# A nanobody against a VapC family ribonuclease

The surface this nanobody covers is built from helices and a short loop. The helices present aromatic and aliphatic side chains alongside a glutamate, while the loop offers small residues and backbone groups able to form hydrogen bonds. It belongs to a VapC toxin family PIN domain ribonuclease from Azospirillaceae.

Target sequence: MAIPGYIADTNIVSNPTAGSSPVAEWLQRYAGLVYLSAITVAEMRRGLALLEQTAARDKDPRVRARNLDRLAFKTAWYRELTDSFADRILPIDVAVADKWAEISVRFPSLRDGDKVIAATALVKGYAVATRNLGDFRALGVLLVNPFDPDSWDDDYSRDPILRLL

Starting nanobody: QVQLVESGGGLVQVGGSLRLSCVVSGSVSFLLRVGWYRQAPGKRREMVADINGDGSINYAGSVKGRFTISRDNAKKTSYLQMNNVKPEDTGVYYCRLGYFKAYWGQGTQVTVSS

The two are predicted to dock like this:
Amino acid sequence: MAIPGYIADTNIVSNPTAGSSPVAEWLQRYAGLVYLSAITVAEMRRGLALLEQTAARDKDPRVRARNLDRLAFKTAWYRELTDSFADRILPIDVAVADKWAEISVRFPSLRDGDKVIAATALVKGYAVATRNLGDFRALGVLLVNPFDPDSWDDDYSRDPILRLL
Amino acid sequence: QVQLVESGGGLVQVGGSLRLSCVVSGSVSFLLRVGWYRQAPGKRREMVADINGDGSINYAGSVKGRFTISRDNAKKTSYLQMNNVKPEDTGVYYCRLGYFKAYWGQGTQVTVSS
């Protein structure tokens, strides 16, 4: 069975990687099938808000300047992400919330963001793209590790040229 | 919304040099990832060079040492300096922008003649 889509864990999209990195190739190869949860957008925006607060409090001008540079970069990154995924950011609707509640009772120690991502994947029948397979293994969700090409789906039914059959 | 326009292509003799430019317009804050690709007749589009989001630079093995990619963020422009060109460098050269979603230019023809 071909995987119809992937929910990218926040860590997959939150920072740039080297161009030779498998993650960059994975994102390019599966571009139209990669989705984000709204929780990933929230987590990244929260990170910007925290950095803004930290930069405003720094008394050392060199530390403050470095944090302001970092903020500018991460803001540009956030804008490129949200623009690029504008039609592929999935909401936390009632179905996702219901699934999240079930997961939360069974796995109370998991991060809330991971629970939302897993819930979204289970509701949509999508895989979770993550480096931290162990965090998701018990949830019964399909997994791929973009950092490990051996874990990728090689099903040709996803290739636009081959799908003409 | 985002437009990429390549220029600088044309006819160049074997061993010669050519500089390609790609001007980016539209609502984009930074050039977070820029690249140059090429397509020879009957072949697939292949990466020539790119500058990634972390600033690292990669070249195809066939152009390493001969081609140099650079960018000027203030001018929203990417460059590909092609030195010591060979017949196998002939093709349509495309600039690429974006880390998550690729934006492509229309391409500029480079023809290497003896």

The loop runs from target Asn15 to Ser20, and the helical part includes Phe73, Trp77, Glu80 and Phe85. Numbering is sequential along each chain and follows no antibody scheme.

All structures and binding outcomes here are computationally predicted, not measured. Each design is compared with the reference, the best design so far. This is initially the starting nanobody, which has no reliable placement on the target.

## G98I

Gly98, in the binder's CDR3, has no assignable contacts and becomes a branched, hydrophobic isoleucine. The calculation disfavors the change. The nanobody still finds no dependable pose, so no contact explains the result.

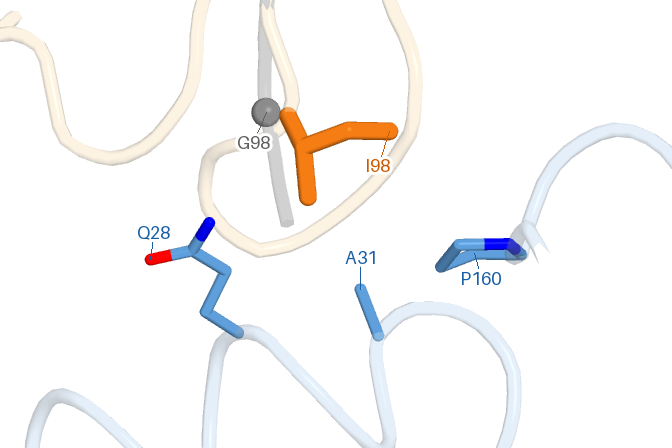
G98I near target Gln28, Ala31 and Pro160, with the old binder laid onto the new pose; the old side chain is gray, the new one orange and target residues blue. Each close-up shows one of several predicted models, with close polar atoms joined by dashes; the description keeps to bonds found in a majority of the models.

## Y99L

The next CDR3 residue, Tyr99, also without known partners, gives up its ring and hydroxyl to become leucine. Predicted binding is reduced. The placement remains uncertain, and tyrosine stays.

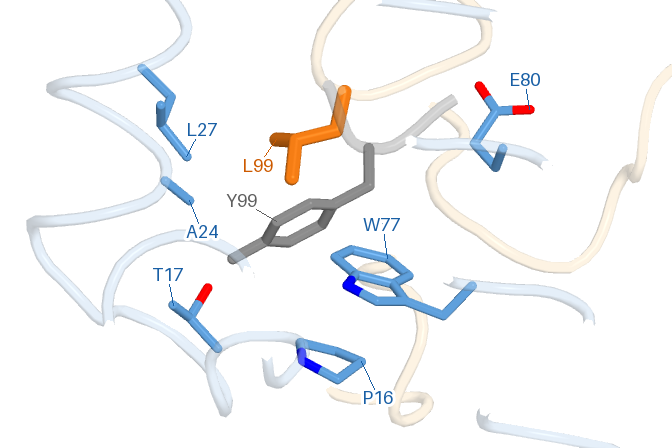
Y99L with target Pro16, Thr17, Trp77 and Glu80.

## N52R and F100L

Binder Asn52 in CDR2 becomes a long, positively charged arginine, and Phe100 in CDR3 becomes leucine. Neither has defined contacts in the reference. The pair is disfavored by the calculation. No trustworthy pose emerges, and this design cannot separate the two effects.

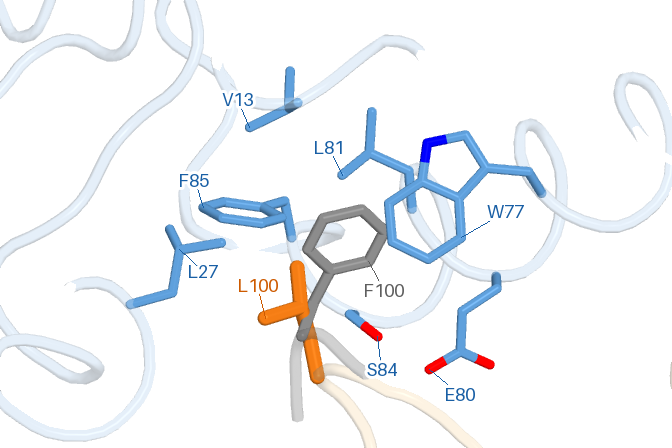
F100L among target Val13, Leu27, Trp77, Leu81 and Phe85.

## F100L

Here binder Phe100 alone becomes leucine, which is still hydrophobic but smaller and not aromatic. Predicted binding falls, again with no settled pose. The leucine is therefore unfavorable even without a change at position 52.

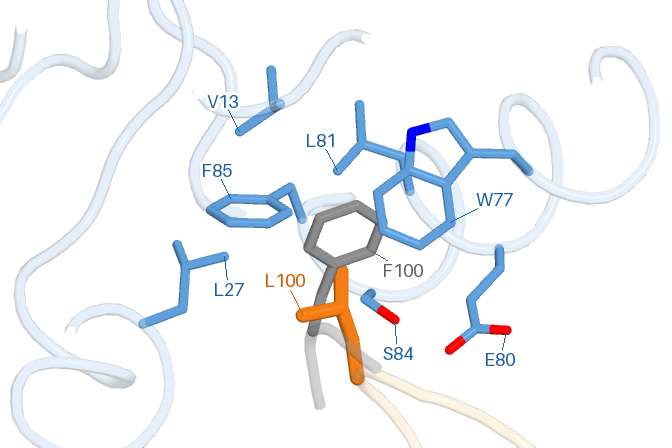
F100L with target Trp77, Glu80, Leu81 and Ser84.

## F30V and G98K

Phe30 in the binder's CDR1 shrinks to valine, while Gly98 gains the charged side chain of lysine. Their original partners are unknown. The calculation prefers the reference. With the complex still ill defined, neither change can be singled out.

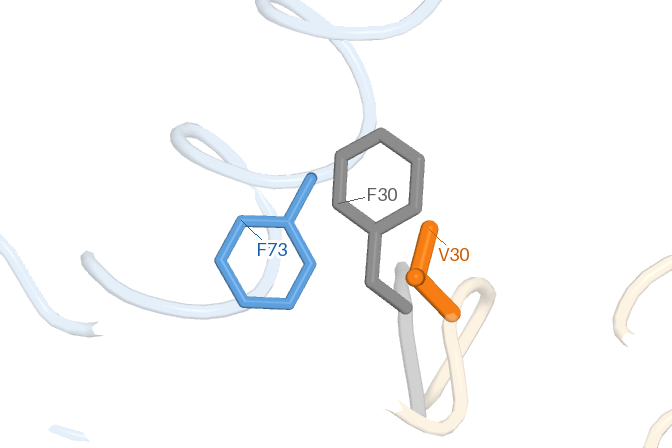
F30V near target Phe73, with the old binder laid onto the new pose.

## N52D and F100L

In the same unplaced reference, binder Asn52 becomes aspartate, similar in shape but negatively charged, and Phe100 becomes leucine. Predicted binding is reduced. There is no reliable interface to inspect, and the leucine obscures any effect of the charge.

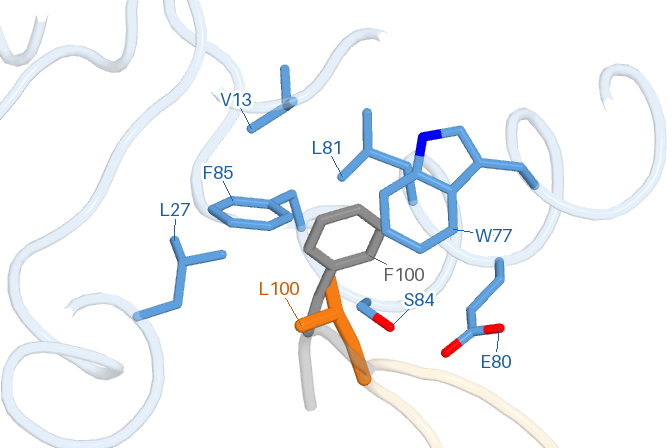
F100L, from the design that includes N52D, with target Val13, Trp77 and Phe85.

## F100Q

Binder Phe100, still without assigned contacts, trades its ring for the polar amide of glutamine. This design is disfavored by the calculation. Its pose is too uncertain to show why.

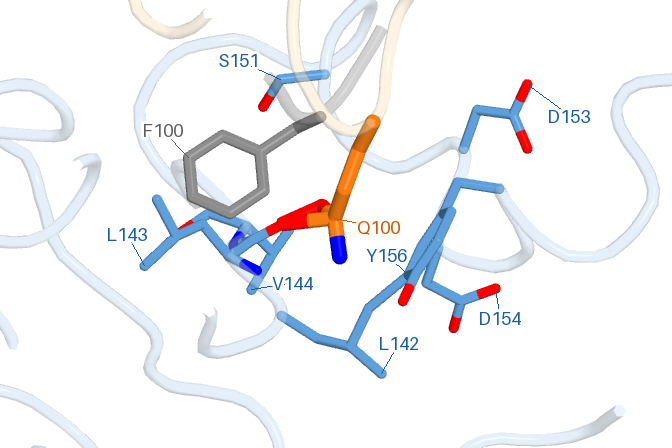
F100Q near target Leu142, Val144, Asp153 and Tyr156, with the old binder laid onto the new pose.

## N52K and F100L

Lysine puts a flexible positive side chain at binder position 52, accompanied by leucine at 100; the old residues have no established partners. Predicted binding drops, and the pose stays unresolved. None of the three charged replacements for Asn52 offsets the leucine, though none is tested alone.

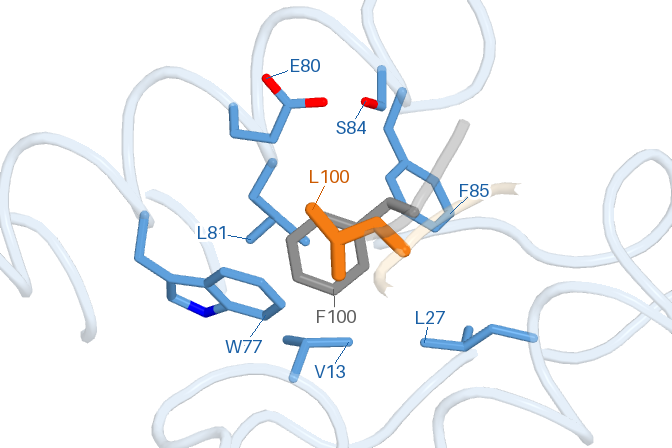
F100L, from the design that includes N52K, with target Leu27, Trp77 and Leu81.

## F100V

Valine, a short branched hydrophobe, replaces binder Phe100, whose contacts remain undefined. The calculation disfavors it and gives no dependable placement. Leucine, glutamine and valine all trail phenylalanine, suggesting that this position benefits from a large aromatic side chain.

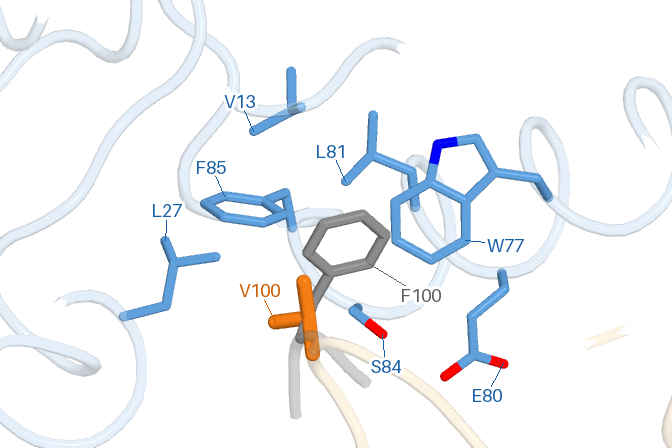
F100V among target Val13, Trp77, Leu81 and Phe85.

## L32D

Leu32 in the binder's CDR1, with no contacts yet assigned, becomes aspartate, swapping a hydrocarbon side chain for a charge. Predicted binding is reduced. No firm pose accounts for this, and the starting sequence remains the reference.

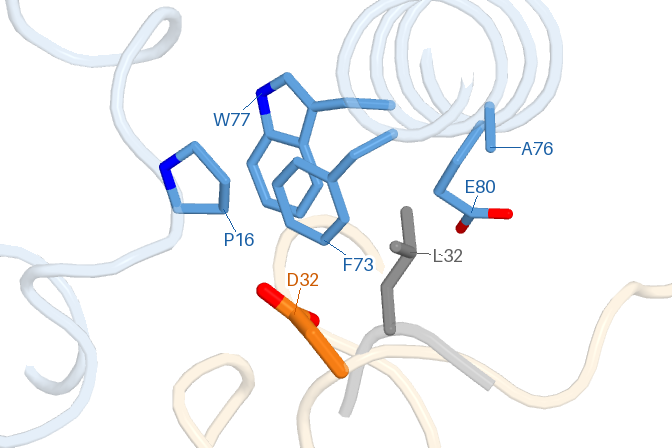
L32D with target Phe73, Ala76, Trp77 and Glu80.

## Y99N

Binder Tyr99, which has no known partners, becomes a compact, polar asparagine. Predicted binding is improved, and this design becomes the reference.

A credible pose now appears. Asn99 lies against target Trp77 and Glu80 and hydrogen-bonds to Glu80 through both side chain and backbone. Since leucine is disfavored here, simply removing the ring seems insufficient. The likely advantage is a short amide that can donate a hydrogen bond to the glutamate.

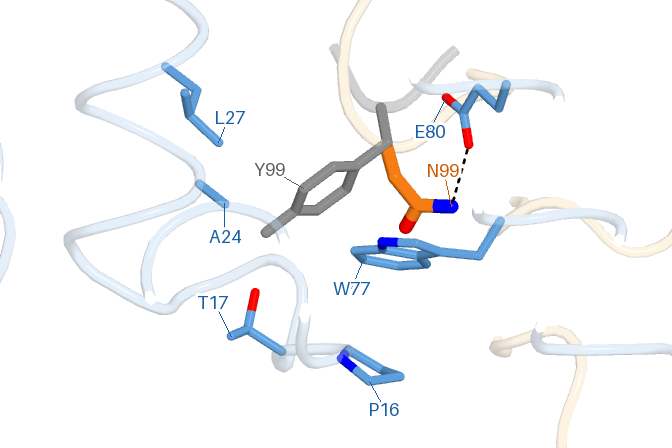
Y99N with target Pro16, Thr17, Trp77 and Glu80.

## D54G and F100Y

Binder Asp54 in CDR2 becomes glycine, and Phe100 gains a hydroxyl as tyrosine. In the reference, Asp54 rests against target Phe73. Phe100 sits among target Val13, Leu27, Trp77, Glu80, Leu81 and Phe85, with its backbone hydrogen-bonded to Glu80.

The combination is disfavored by the calculation, and the pose becomes unreliable again. Glycine may remove support at Phe73 or loosen CDR2, but either change could be responsible. The Y99N design remains the reference.

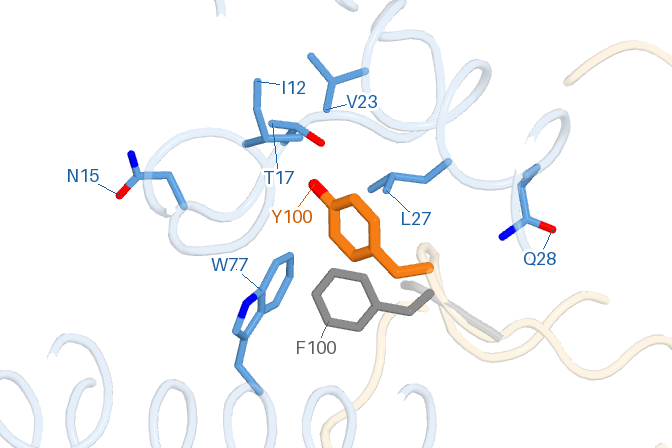
F100Y near target Ile12, Asn15, Leu27 and Trp77, with the variant laid onto the earlier design's pose.

## F100Y and A102L

Binder Phe100, in its largely hydrophobic setting around target Trp77, becomes tyrosine. Ala102, a CDR3 residue with no persistent target contact, grows to leucine. Predicted binding is greatly improved, and both changes join Y99N in the reference.

The pose shifts. Tyr100 nestles against target Val13, Pro16, Trp77, Glu80, Leu81, Ser84 and Phe85. It hydrogen-bonds to Trp77 and the backbone of Val13, while its own backbone bonds to Gln28 and Glu80. Leu102 reaches target Gln28. Binder Arg33 gains a hydrogen bond to Asn15 and contacts with Thr17 and Ala18, although Asn99 no longer rests on Trp77.

Tyrosine plausibly suits a hydrophobic pocket that also contains polar partners, and leucine extends the covered surface. Neither change is isolated, however, and the same tyrosine is disfavored alongside D54G, so the gain belongs to the pair.

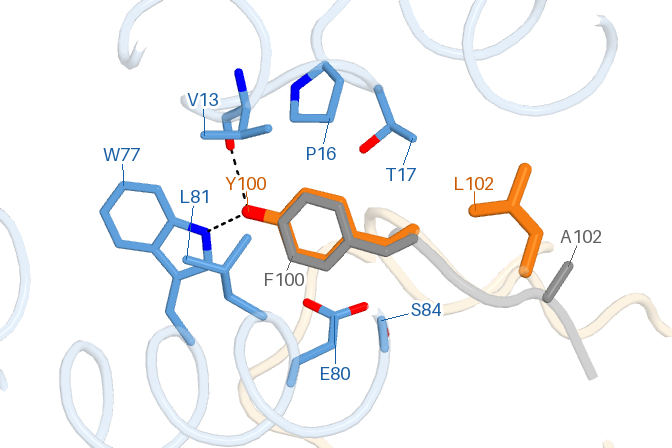
F100Y and A102L with target Val13, Pro16, Trp77, Glu80 and Leu81.

## R33E

Arg33 in the binder's CDR1 hydrogen-bonds to target Asn15 and lies along Thr17 and Ala18. Glutamate shortens the side chain and reverses its charge. Predicted binding is sharply reduced.

Glu33 makes a hydrogen bond to Thr17 but keeps none of the arginine's interactions. Elsewhere, binder Leu31 leaves Ala76, Asn52 loses its bond to Asn15, and Arg96 loses its bond to the Thr17 backbone. Arginine's reach and hydrogen-bond donors probably help hold the target loop in register with the rest of the binder.

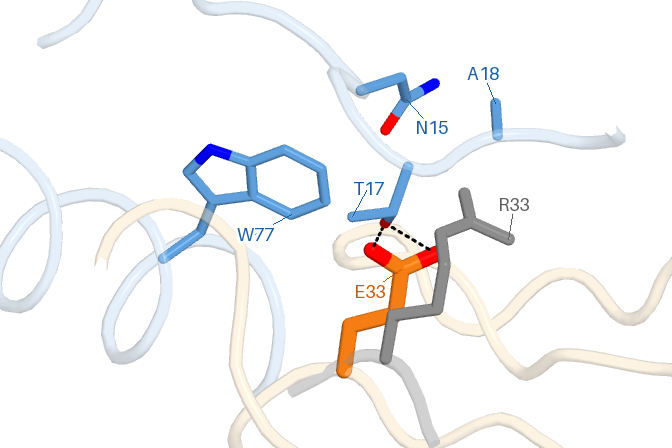
R33E with target Asn15, Thr17, Ala18 and Trp77.

## R33H

Histidine, a shorter and mostly neutral polar residue, replaces binder Arg33 where it meets target Asn15, Thr17 and Ala18. The calculation strongly disfavors the change, and arginine is retained.

His33 touches and hydrogen-bonds to Thr17 but misses Asn15 and Ala18. Binder Asn99 regains Trp77, yet Asn52 loses Asn15, and both Asn52 and Asp54 part from Phe73. Both replacements give up Asn15 and Ala18, which suggests that reach matters here and that charge reversal is not the whole explanation.

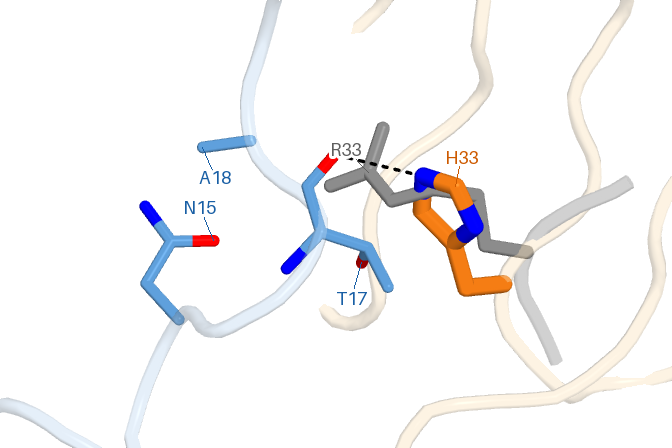
R33H with target Asn15, Thr17 and Ala18.

## The resulting nanobody

The best design overall carries Y99N, F100Y and A102L. Its predicted binding is far better than that of the start, and its interface is modelled with confidence.

Final sequence: QVQLVESGGGLVQVGGSLRLSCVVSGSVSFLLRVGWYRQAPGKRREMVADINGDGSINYAGSVKGRFTISRDNAKKTSYLQMNNVKPEDTGVYYCRLGNYKLYWGQGTQVTVSS

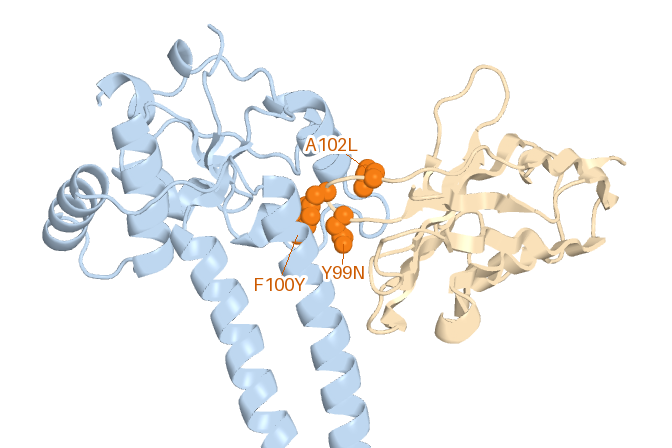
The whole final complex, with the target pale blue, the binder pale orange and side chains that differ from the start as orange spheres.

## What this target wants from a binder

The predictions favor a CDR3 that combines aromatic packing with hydrogen bonds. Binder position 99 is best served by a short polar amide, which in the final model bonds to target Thr17 and Glu80. Position 100 appears to need a large ring for the pocket around Val13, Trp77, Leu81 and Phe85. Tyrosine there is favored together with Leu102, which covers Gln28.

At the target loop, the predictions favor long, hydrogen-bond-donating Arg33. Binder Asn52 shares its partner Asn15, while Arg96 and the Gly98 backbone bond to Thr17. Asp50, Asn58 and framework Met47 meet Gly19, though these three are never varied. On the helical side, binder Leu31 and Leu32 supply hydrophobic contact around Ala76, and Leu31, Asn52 and Asp54 cover Phe73.

The clearest thing to avoid is glutamate or histidine at position 33. The calculations also disfavor aspartate at 32, isoleucine at 98, leucine at 99, and leucine, valine or glutamine at 100, although those comparisons lack a reliable pose. Changes at positions 30, 52 and 54 appear only in disfavored pairs, so their individual effects remain open.